# Side-chain substitutions in a nanobody against a Caballeronia fimbrial protein

The target is a fimbrial protein from Caballeronia, or possibly one domain of it: MTAVSMLLGAQAALASSQATFSFYGTILPPSCIPNPATLPQVVTLSTVAVTDFTGATSGAKAFVIELSGCQPQTSLAMSVSGTTDTLPTVLKNLNGSAAQVGVQLLLASRPGATTGTPIPINGDAVALGTSGPTGTMIIPLVAQYYRLGALSAGTVGVTATVTFTYD

The starting binder is a nanobody (VHH): QVQLQESGGGLVQAGGSLRLSCAASGSTFRFLNMGWYRQAPGKEREFVAGIYIDGDTEYADSVKGRFTISRDNDTVYLQMNSLKPEDTAVYYCAAIGVIGSWDESSIDYWGQGTQVTVSS

Here is the predicted structure of the unmutated complex.
Amino acid sequence: MTAVSMLLGAQAALASSQATFSFYGTILPPSCIPNPATLPQVVTLSTVAVTDFTGATSGAKAFVIELSGCQPQTSLAMSVSGTTDTLPTVLKNLNGSAAQVGVQLLLASRPGATTGTPIPINGDAVALGTSGPTGTMIIPLVAQYYRLGALSAGTVGVTATVTFTYD
Amino acid sequence: QVQLQESGGGLVQAGGSLRLSCAASGSTFRFLNMGWYRQAPGKEREFVAGIYIDGDTEYADSVKGRFTISRDNDTVYLQMNSLKPEDTAVYYCAAIGVIGSWDESSIDYWGQGTQVTVSS
């Protein structure tokens, strides 16, 4: 069992929003090796206005987690843990000042896509598929703000741990 | 894990329509890209249509404009219109995770198949 942590960062007082993640984990040899120099530790979300929420979400930002050195035909699953707000797919804004907003992570269909399926926090692992012959896996993700109620201006910062399971 | 079960196959006259369904069990269905393959007698299995978790679709050229793939929470559908005798095949539901591709050897989950026969 291996874990990679994401730390989503705090936004400055200029109505900017930032999400920072860190990777922490243990990778069982010899399935896949994360390259720490190429993994993002911080995902910075764009600054959004309260009026940018035409529904529950705003500020979708595509990003990837890249794993390399994977043996061919390695099955990969991912789980996300962290502190939730009132919804099981929304990380609580513990490191920011904005009220009634958190960060939701989505599994995207492909790198660069800004839509996808919300990933449950503290839920079952999500099957990601099987590695190809190159030994590099690109996990396409989205981070976005999620409005939970009467939104206040402020900063947003969340932390999540991402765990990869290999077989 | 994920199990896929096709239904809706059968015999139909040329020009007719059929709707295939693929029921998926397991909470991970919504994280999988879903698709259909078919295999005619004596031929290699070929991609027919795919639908991504965000709703984007793709089709083989031979079926574009005639077939429509769609999905809901636990089922993927293939609406087949203007059927031709060359559409006769066993149709397989297929699923891949987001890191996978529609290469046949890379499919993560296969259904058992359902026969579609188009008579002239």

Residues are numbered sequentially along each chain, without an antibody numbering scheme. The site combines target strands bearing Leu107, Thr117 and Val126 to Gly129 with loops bearing Ser109, Arg110 and Thr130. At the outset, binder Phe31 in CDR1 rests on a largely nonpolar patch, Asp54 and Asp56 in CDR2 pair with target Arg110, and CDR3 lies along target Leu128 to Thr130.

All structures and binding outcomes described here come from computation rather than experiment. Each mutant is made from, and compared with, the current lead, initially the starting binder.

## Ser27→Thr and Ile99→Gly

Binder Ser27 in CDR1 has no steady target contact. Ile99 in CDR3 packs against target Leu76, Leu128 to Thr130, Met137 and Ile139, and forms a backbone hydrogen bond with Leu128. Carrying both substitutions, the nanobody is predicted to bind more strongly, and becomes the current lead.

Thr27 stays free, while Gly99 only grazes the target. Binder Arg30 and Val98 lose backbone hydrogen bonds, but Leu32 gains target Ala127, Asn33 bonds to the target Ser109 backbone, and Ile53 reaches target Gly116. Glycine may let the loops settle differently, although neither substitution is tested alone.

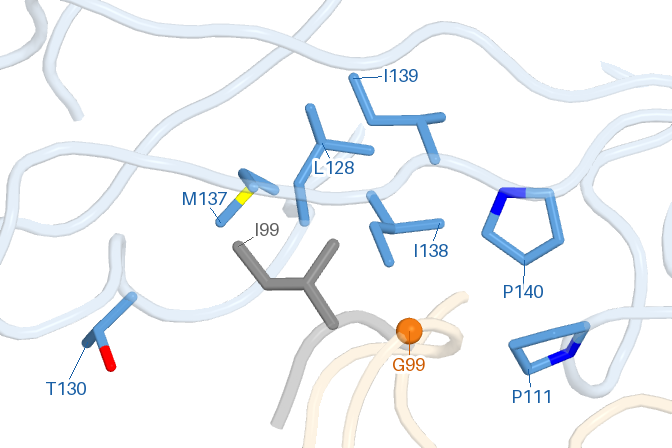
Ile99→Gly near target Leu128, Thr130 and Ile138, with the old side chain gray, the new one orange and target residues blue. Here and below, any dashes link polar atoms that lie close in one sampled model; the discussion ignores those that don't recur across predictions.

## Thr28→Glu, Leu32→Ile and Val98→Trp

In CDR1, Thr28 brushes target Ala125 and Ala127, and Leu32 packs against Ala127. Val98 in CDR3 sits against target Leu107 to Ser109 and Pro140. Predicted binding falls sharply, and no reliable pose emerges. Tryptophan may be too large for the space valine fills, though either CDR1 change could contribute.

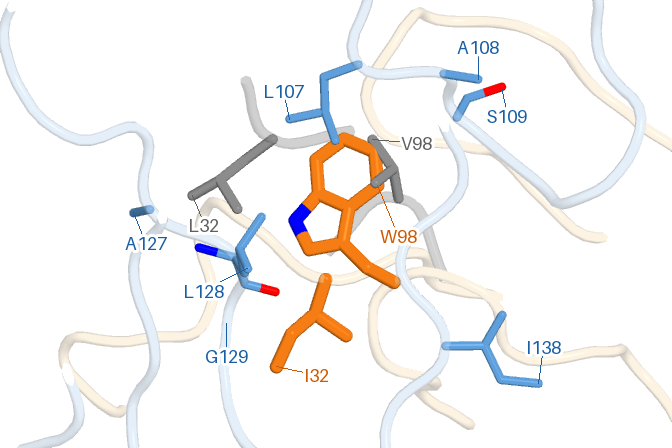
Val98→Trp and Leu32→Ile beside target Leu107, Ser109 and Ala127.

## Tyr52→Ser and Asp56→Tyr

Within CDR2, Tyr52 lies against target Ser109 and Arg110, and Asp56 forms a salt bridge with that arginine. Once both substitutions are introduced, the modelled interaction weakens greatly. The binder cannot be placed with confidence, plausibly because Arg110 loses both an aromatic neighbour and a countercharge.

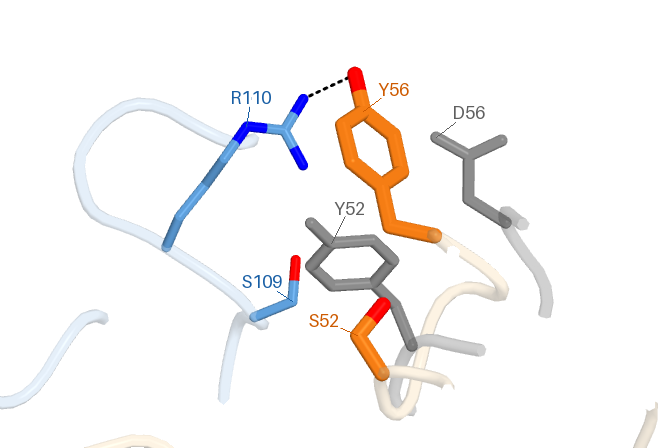
Tyr52→Ser and Asp56→Tyr beside target Ser109 and Arg110.

## Phe31→Ile, Asn33→Glu and Asp54→Arg

Binder Phe31 covers target Leu107, Thr117 to Pro120 and Val126, while Asn33 bonds to the target Ser109 backbone. Asp54 hydrogen-bonds to target Ser109 and Thr115 and pairs with Arg110. Predicted engagement by this mutant wanes severely, leaving no dependable pose. Charge repulsion at Arg110 and the loss of a broad aromatic face are both plausible causes.

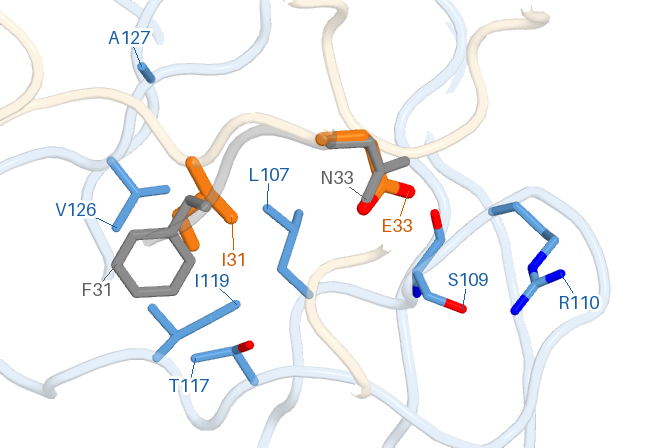
Phe31→Ile and Asn33→Glu, laid onto the earlier design's pose near target Leu107, Ser109 and Val126.

## Ile53→Met, Gly99→Lys and Tyr109→Lys

Ile53 in CDR2 packs against target Leu107, Ser109 and Gly116, with a backbone hydrogen bond to Thr117. In CDR3, Gly99 skims target Pro111, Ile138 and Pro140, while Tyr109 bonds to target Ser75 and covers Gly129 and Thr130. This mutant is probably a weaker binder than the current lead, according to the prediction.

Met53 keeps some packing but loses target Gly116 and Thr117, and Lys109 makes no lasting contact. A new bond from Lys99 to target Thr130 apparently fails to compensate.

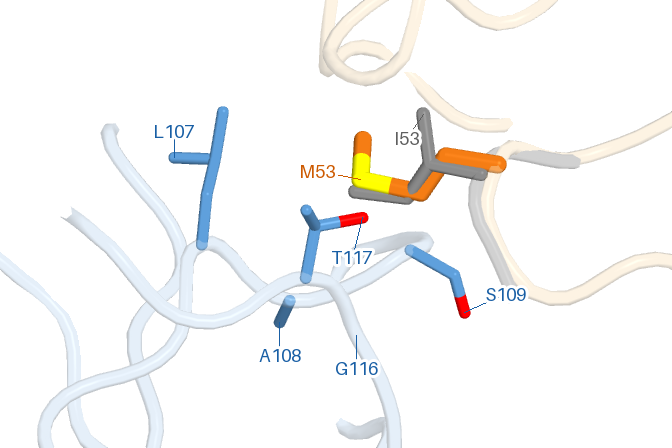
Ile53→Met among target Leu107, Ser109, Gly116 and Thr117.

## Asn33→Leu and Ile53→Arg

Binder Asn33 bonds to the target Ser109 backbone, and Ile53 fits between target Leu107, Ser109 and Gly116. Computed binding drops steeply, with no convincing pose. Leucine's side chain cannot hydrogen-bond, and arginine probably suits the uncharged niche poorly.

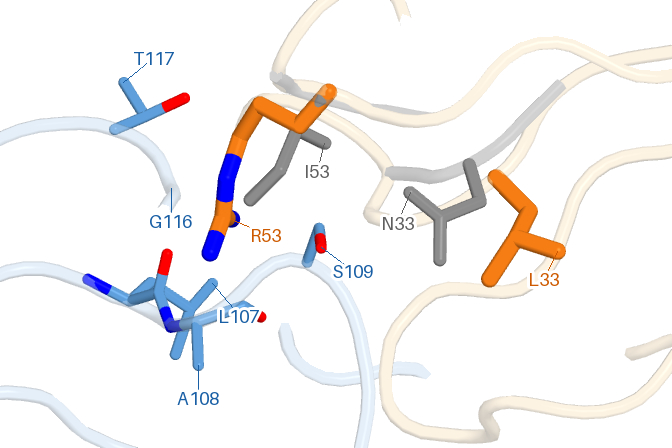
Ile53→Arg and Asn33→Leu, laid onto the earlier design's pose near target Leu107, Ser109 and Gly116.

## Asp54→Tyr, Gly97→Asn and Tyr109→His

Binder Asp54 engages target Ser109, Arg110 and Thr115. In CDR3, Gly97 lightly touches target Leu128 and Gly129, and Tyr109 spans target Ser75, Gly129 and Thr130. With these substitutions, the predicted interaction weakens markedly and the pose is unresolved. Losing the compact carboxylate at 54 may matter, but its effect cannot be separated from the others.

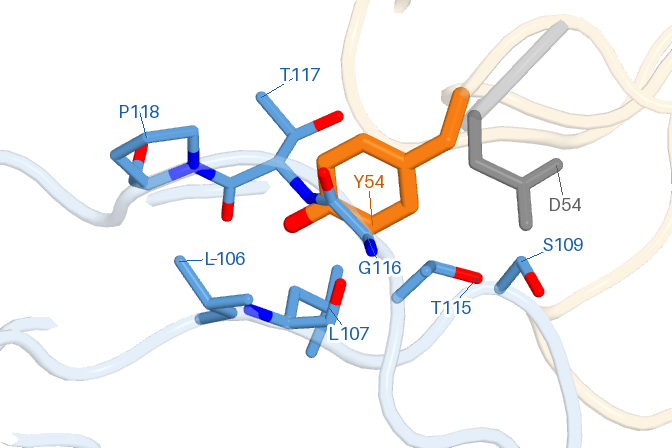
Asp54→Tyr, laid onto the earlier design's pose near target Ser109 and Thr115.

## Val98→Asp and Asp108→Leu

Binder Val98 packs against target Leu107 to Ser109 and Pro140. Asp108, also in CDR3, hydrogen-bonds to both the backbone and side chain of target Thr130. Modelled engagement declines drastically, and no trustworthy pose results. The likely cause is mismatched polarity: a charge faces a mostly nonpolar surface, while a hydrocarbon replaces a hydrogen-bond acceptor.

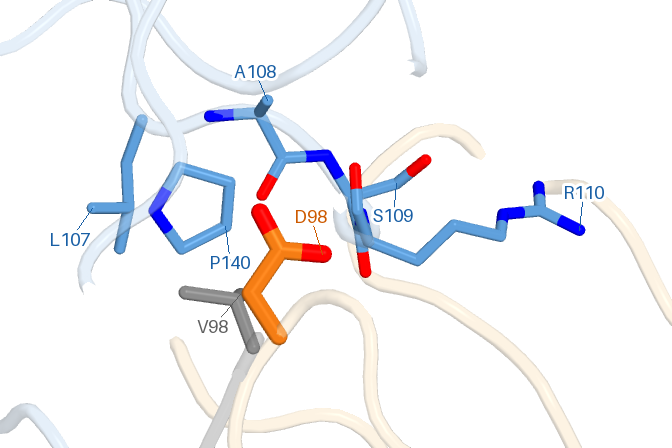
Val98→Asp, laid onto the earlier design's pose near target Leu107 and Pro140.

## Thr27→Ser and Arg30→Lys

In CDR1, Thr27 has no steady partner, and Arg30 only brushes target Thr117, Pro118 and Pro120. Carrying this pair, the nanobody is expected to bind far more weakly. Ser27 gains a hydrogen bond to target Asp124, and Lys30 still grazes Thr117. These contacts do not explain so large a loss.

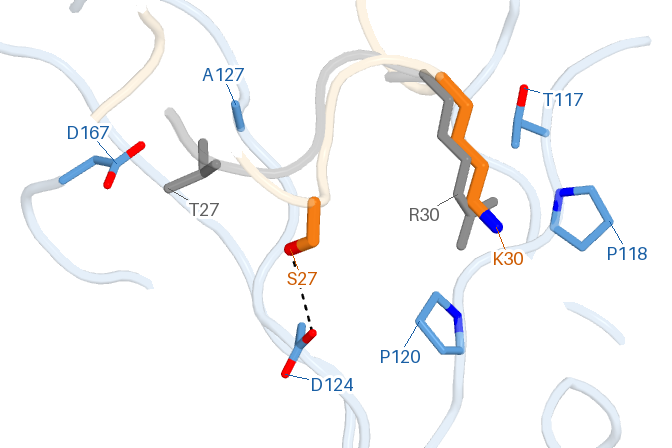
Arg30→Lys and Thr27→Ser near target Thr117, Pro118 and Asp124.

## Ile96→Arg, Glu104→Asp and Ser105→Gly

None of these CDR3 residues steadily touches the target. Predicted binding goes up, and this mutant becomes the current lead. The replacements also make no steady contact, and binder Val98 loses its packing against target Ala108. An effect on loop shape is possible, but the contacts offer no explanation.

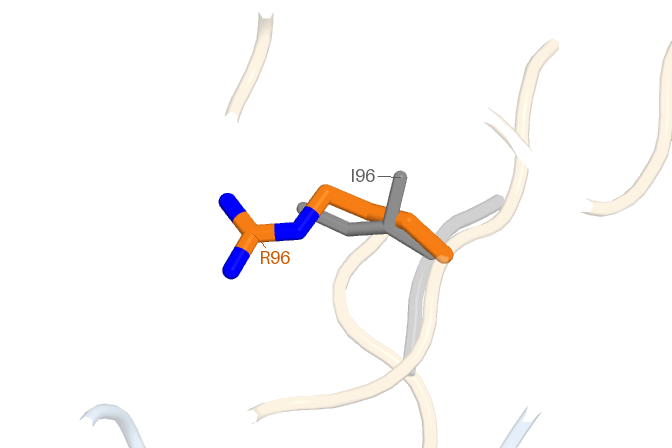
Ile96→Arg, with no target residue close enough to be drawn.

## Leu32→Val and Tyr109→Val

Binder Leu32 rests on target Ala127, and Tyr109 contacts target Ser75, Gly129 and Thr130. Once both become valine, the computed interaction weakens substantially. Neither valine holds a contact, presumably for lack of reach. Binder Asp54 also loses its salt bridge, although Val98 and Gly99 gain backbone bonds to target Leu128.

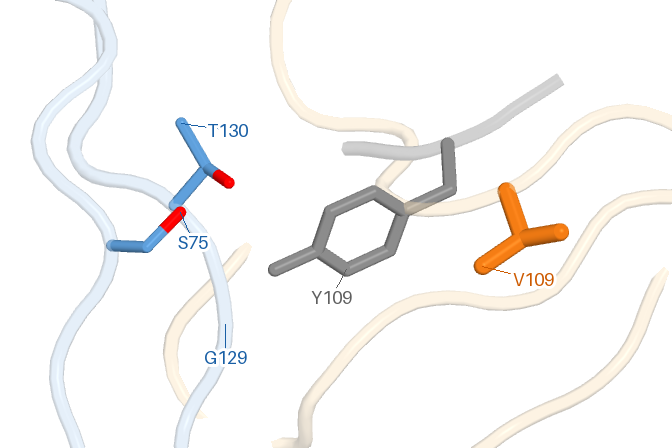
Tyr109→Val beside target Ser75, Gly129 and Thr130.

## Ile53→Ala and Tyr109→Phe

Binder Ile53 packs against target Leu107, Ser109 and Gly116, while Tyr109 bonds to target Ser75. Predicted engagement by this mutant is greatly diminished. Ala53 merely grazes target Ser109, and neighbouring binder Asp54 loses packing. Phe109 has no steady contact despite retaining the ring, suggesting that the tyrosine hydroxyl helps hold it in place.

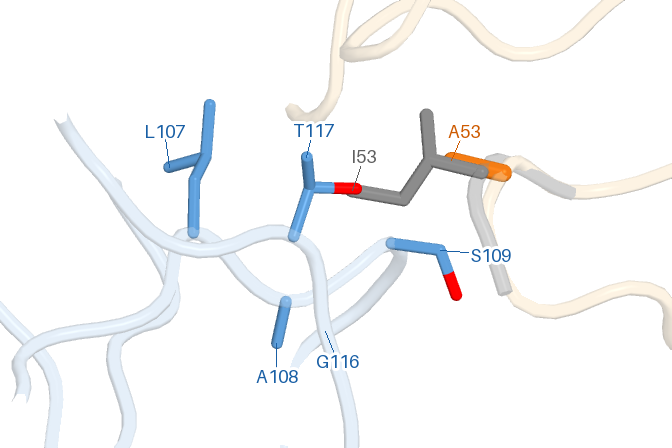
Ile53→Ala among target Leu107, Ser109 and Gly116.

## Ile53→Arg and Asp104→Glu

Binder Ile53 occupies its niche beside target Leu107, whereas Asp104 has no steady partner. This mutant is predicted to be a much weaker binder than the current lead. The pose shifts, Arg53 only skims target Ser109 and Thr117, and binder Asp54 loses its bond to target Thr115. Glu104 remains free and was present in earlier leads, making arginine the likelier cause.

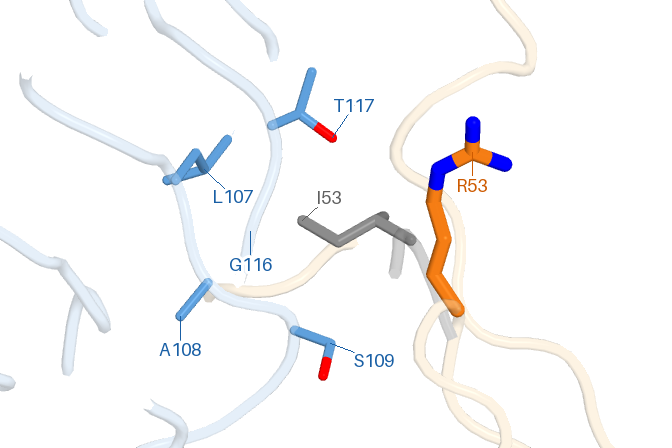
Ile53→Arg near target Leu107, Ser109 and Thr117.

## Asp56→Tyr and Gly99→Tyr

Binder Asp56 pairs with target Arg110, and Gly99 lies lightly against target Pro111, Ile138 and Pro140. Modelled binding decreases sharply. Tyr56 packs against Arg110, while Tyr99 packs against target Thr130 and Thr136 to Ile138 and bonds to the Thr136 backbone. However, both salt bridges to Arg110 disappear, as does the bond from binder Tyr109 to target Ser75. The added packing seems a poor exchange for these polar interactions.

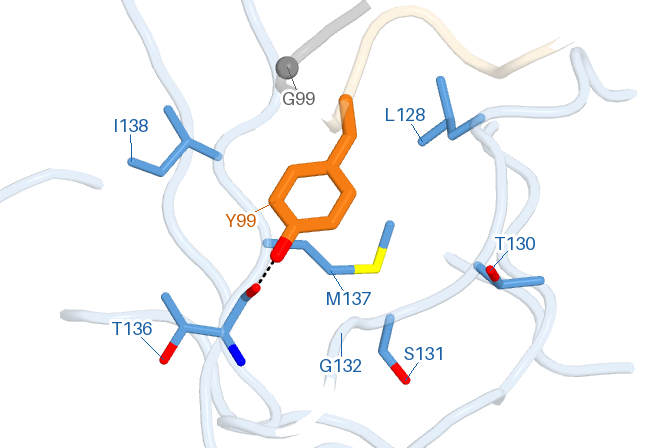
Gly99→Tyr near target Thr130, Thr136, Met137 and Ile138.

## Asn33→His and Asp108→Glu

Binder Asn33 bonds to the target Ser109 backbone, and Asp108 bonds to both backbone and side chain of target Thr130. With this pair introduced, the predicted interaction becomes far weaker. His33 preserves its bond, but Glu108 retains only the backbone one. Binder Ile53 loses target Leu107 and Gly116, and Asp54 its bond to target Thr115, suggesting that the larger residues disturb the overall fit.

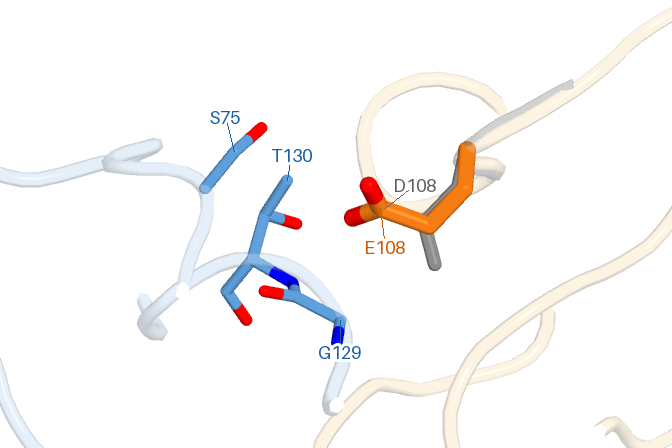
Asp108→Glu near target Gly129 and Thr130, with the old binder laid onto the new pose.

## The final design

The best design overall combines Ser27→Thr, Ile96→Arg, Ile99→Gly, Glu104→Asp and Ser105→Gly. It has a confidently modelled interface and is predicted to bind far better than the starting nanobody.

Its sequence is: QVQLQESGGGLVQAGGSLRLSCAASGTTFRFLNMGWYRQAPGKEREFVAGIYIDGDTEYADSVKGRFTISRDNDTVYLQMNSLKPEDTAVYYCAARGVGGSWDDGSIDYWGQGTQVTVSS

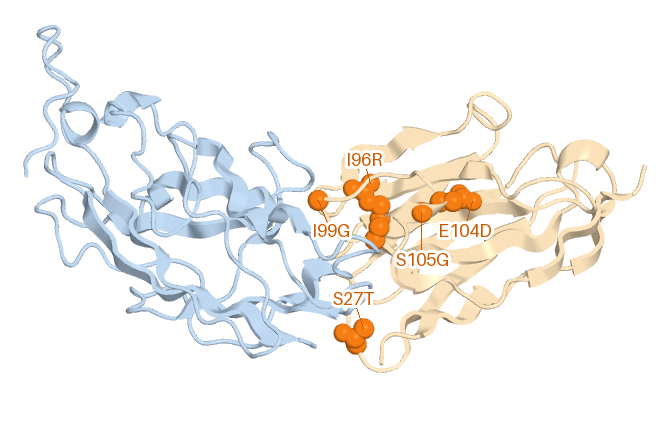
The whole final complex, with the target pale blue, the binder pale orange and side chains that differ from the start as orange spheres.

## What the predictions favor

Because every mutant combines substitutions, preferences at individual positions remain inferences. The predictions favor nonpolar binder side chains around target Leu107: aromatic Phe31, branched Ile53 and compact Val98, with Leu32 reaching target Ala127. At target Ser109 and Arg110, they favor a small amide at binder position 33, tyrosine at 52 and aspartates at 54 and 56. At the other edge, binder Asp108 supplies a short acceptor for target Thr130, and Tyr109 provides a ring over Gly129 and Thr130 and a hydroxyl for Ser75.

The predictions disfavor charge at binder positions 53 and 98, loss of the acids facing target Arg110, and replacement of Tyr109. Glycine at 99 accompanies better outcomes than the larger residues tried, and Thr27 and Arg30 are best retained together despite their scant contacts. Extra backbone bonds to target Leu128 are no sign of progress, since they recur in mutants predicted to bind more weakly.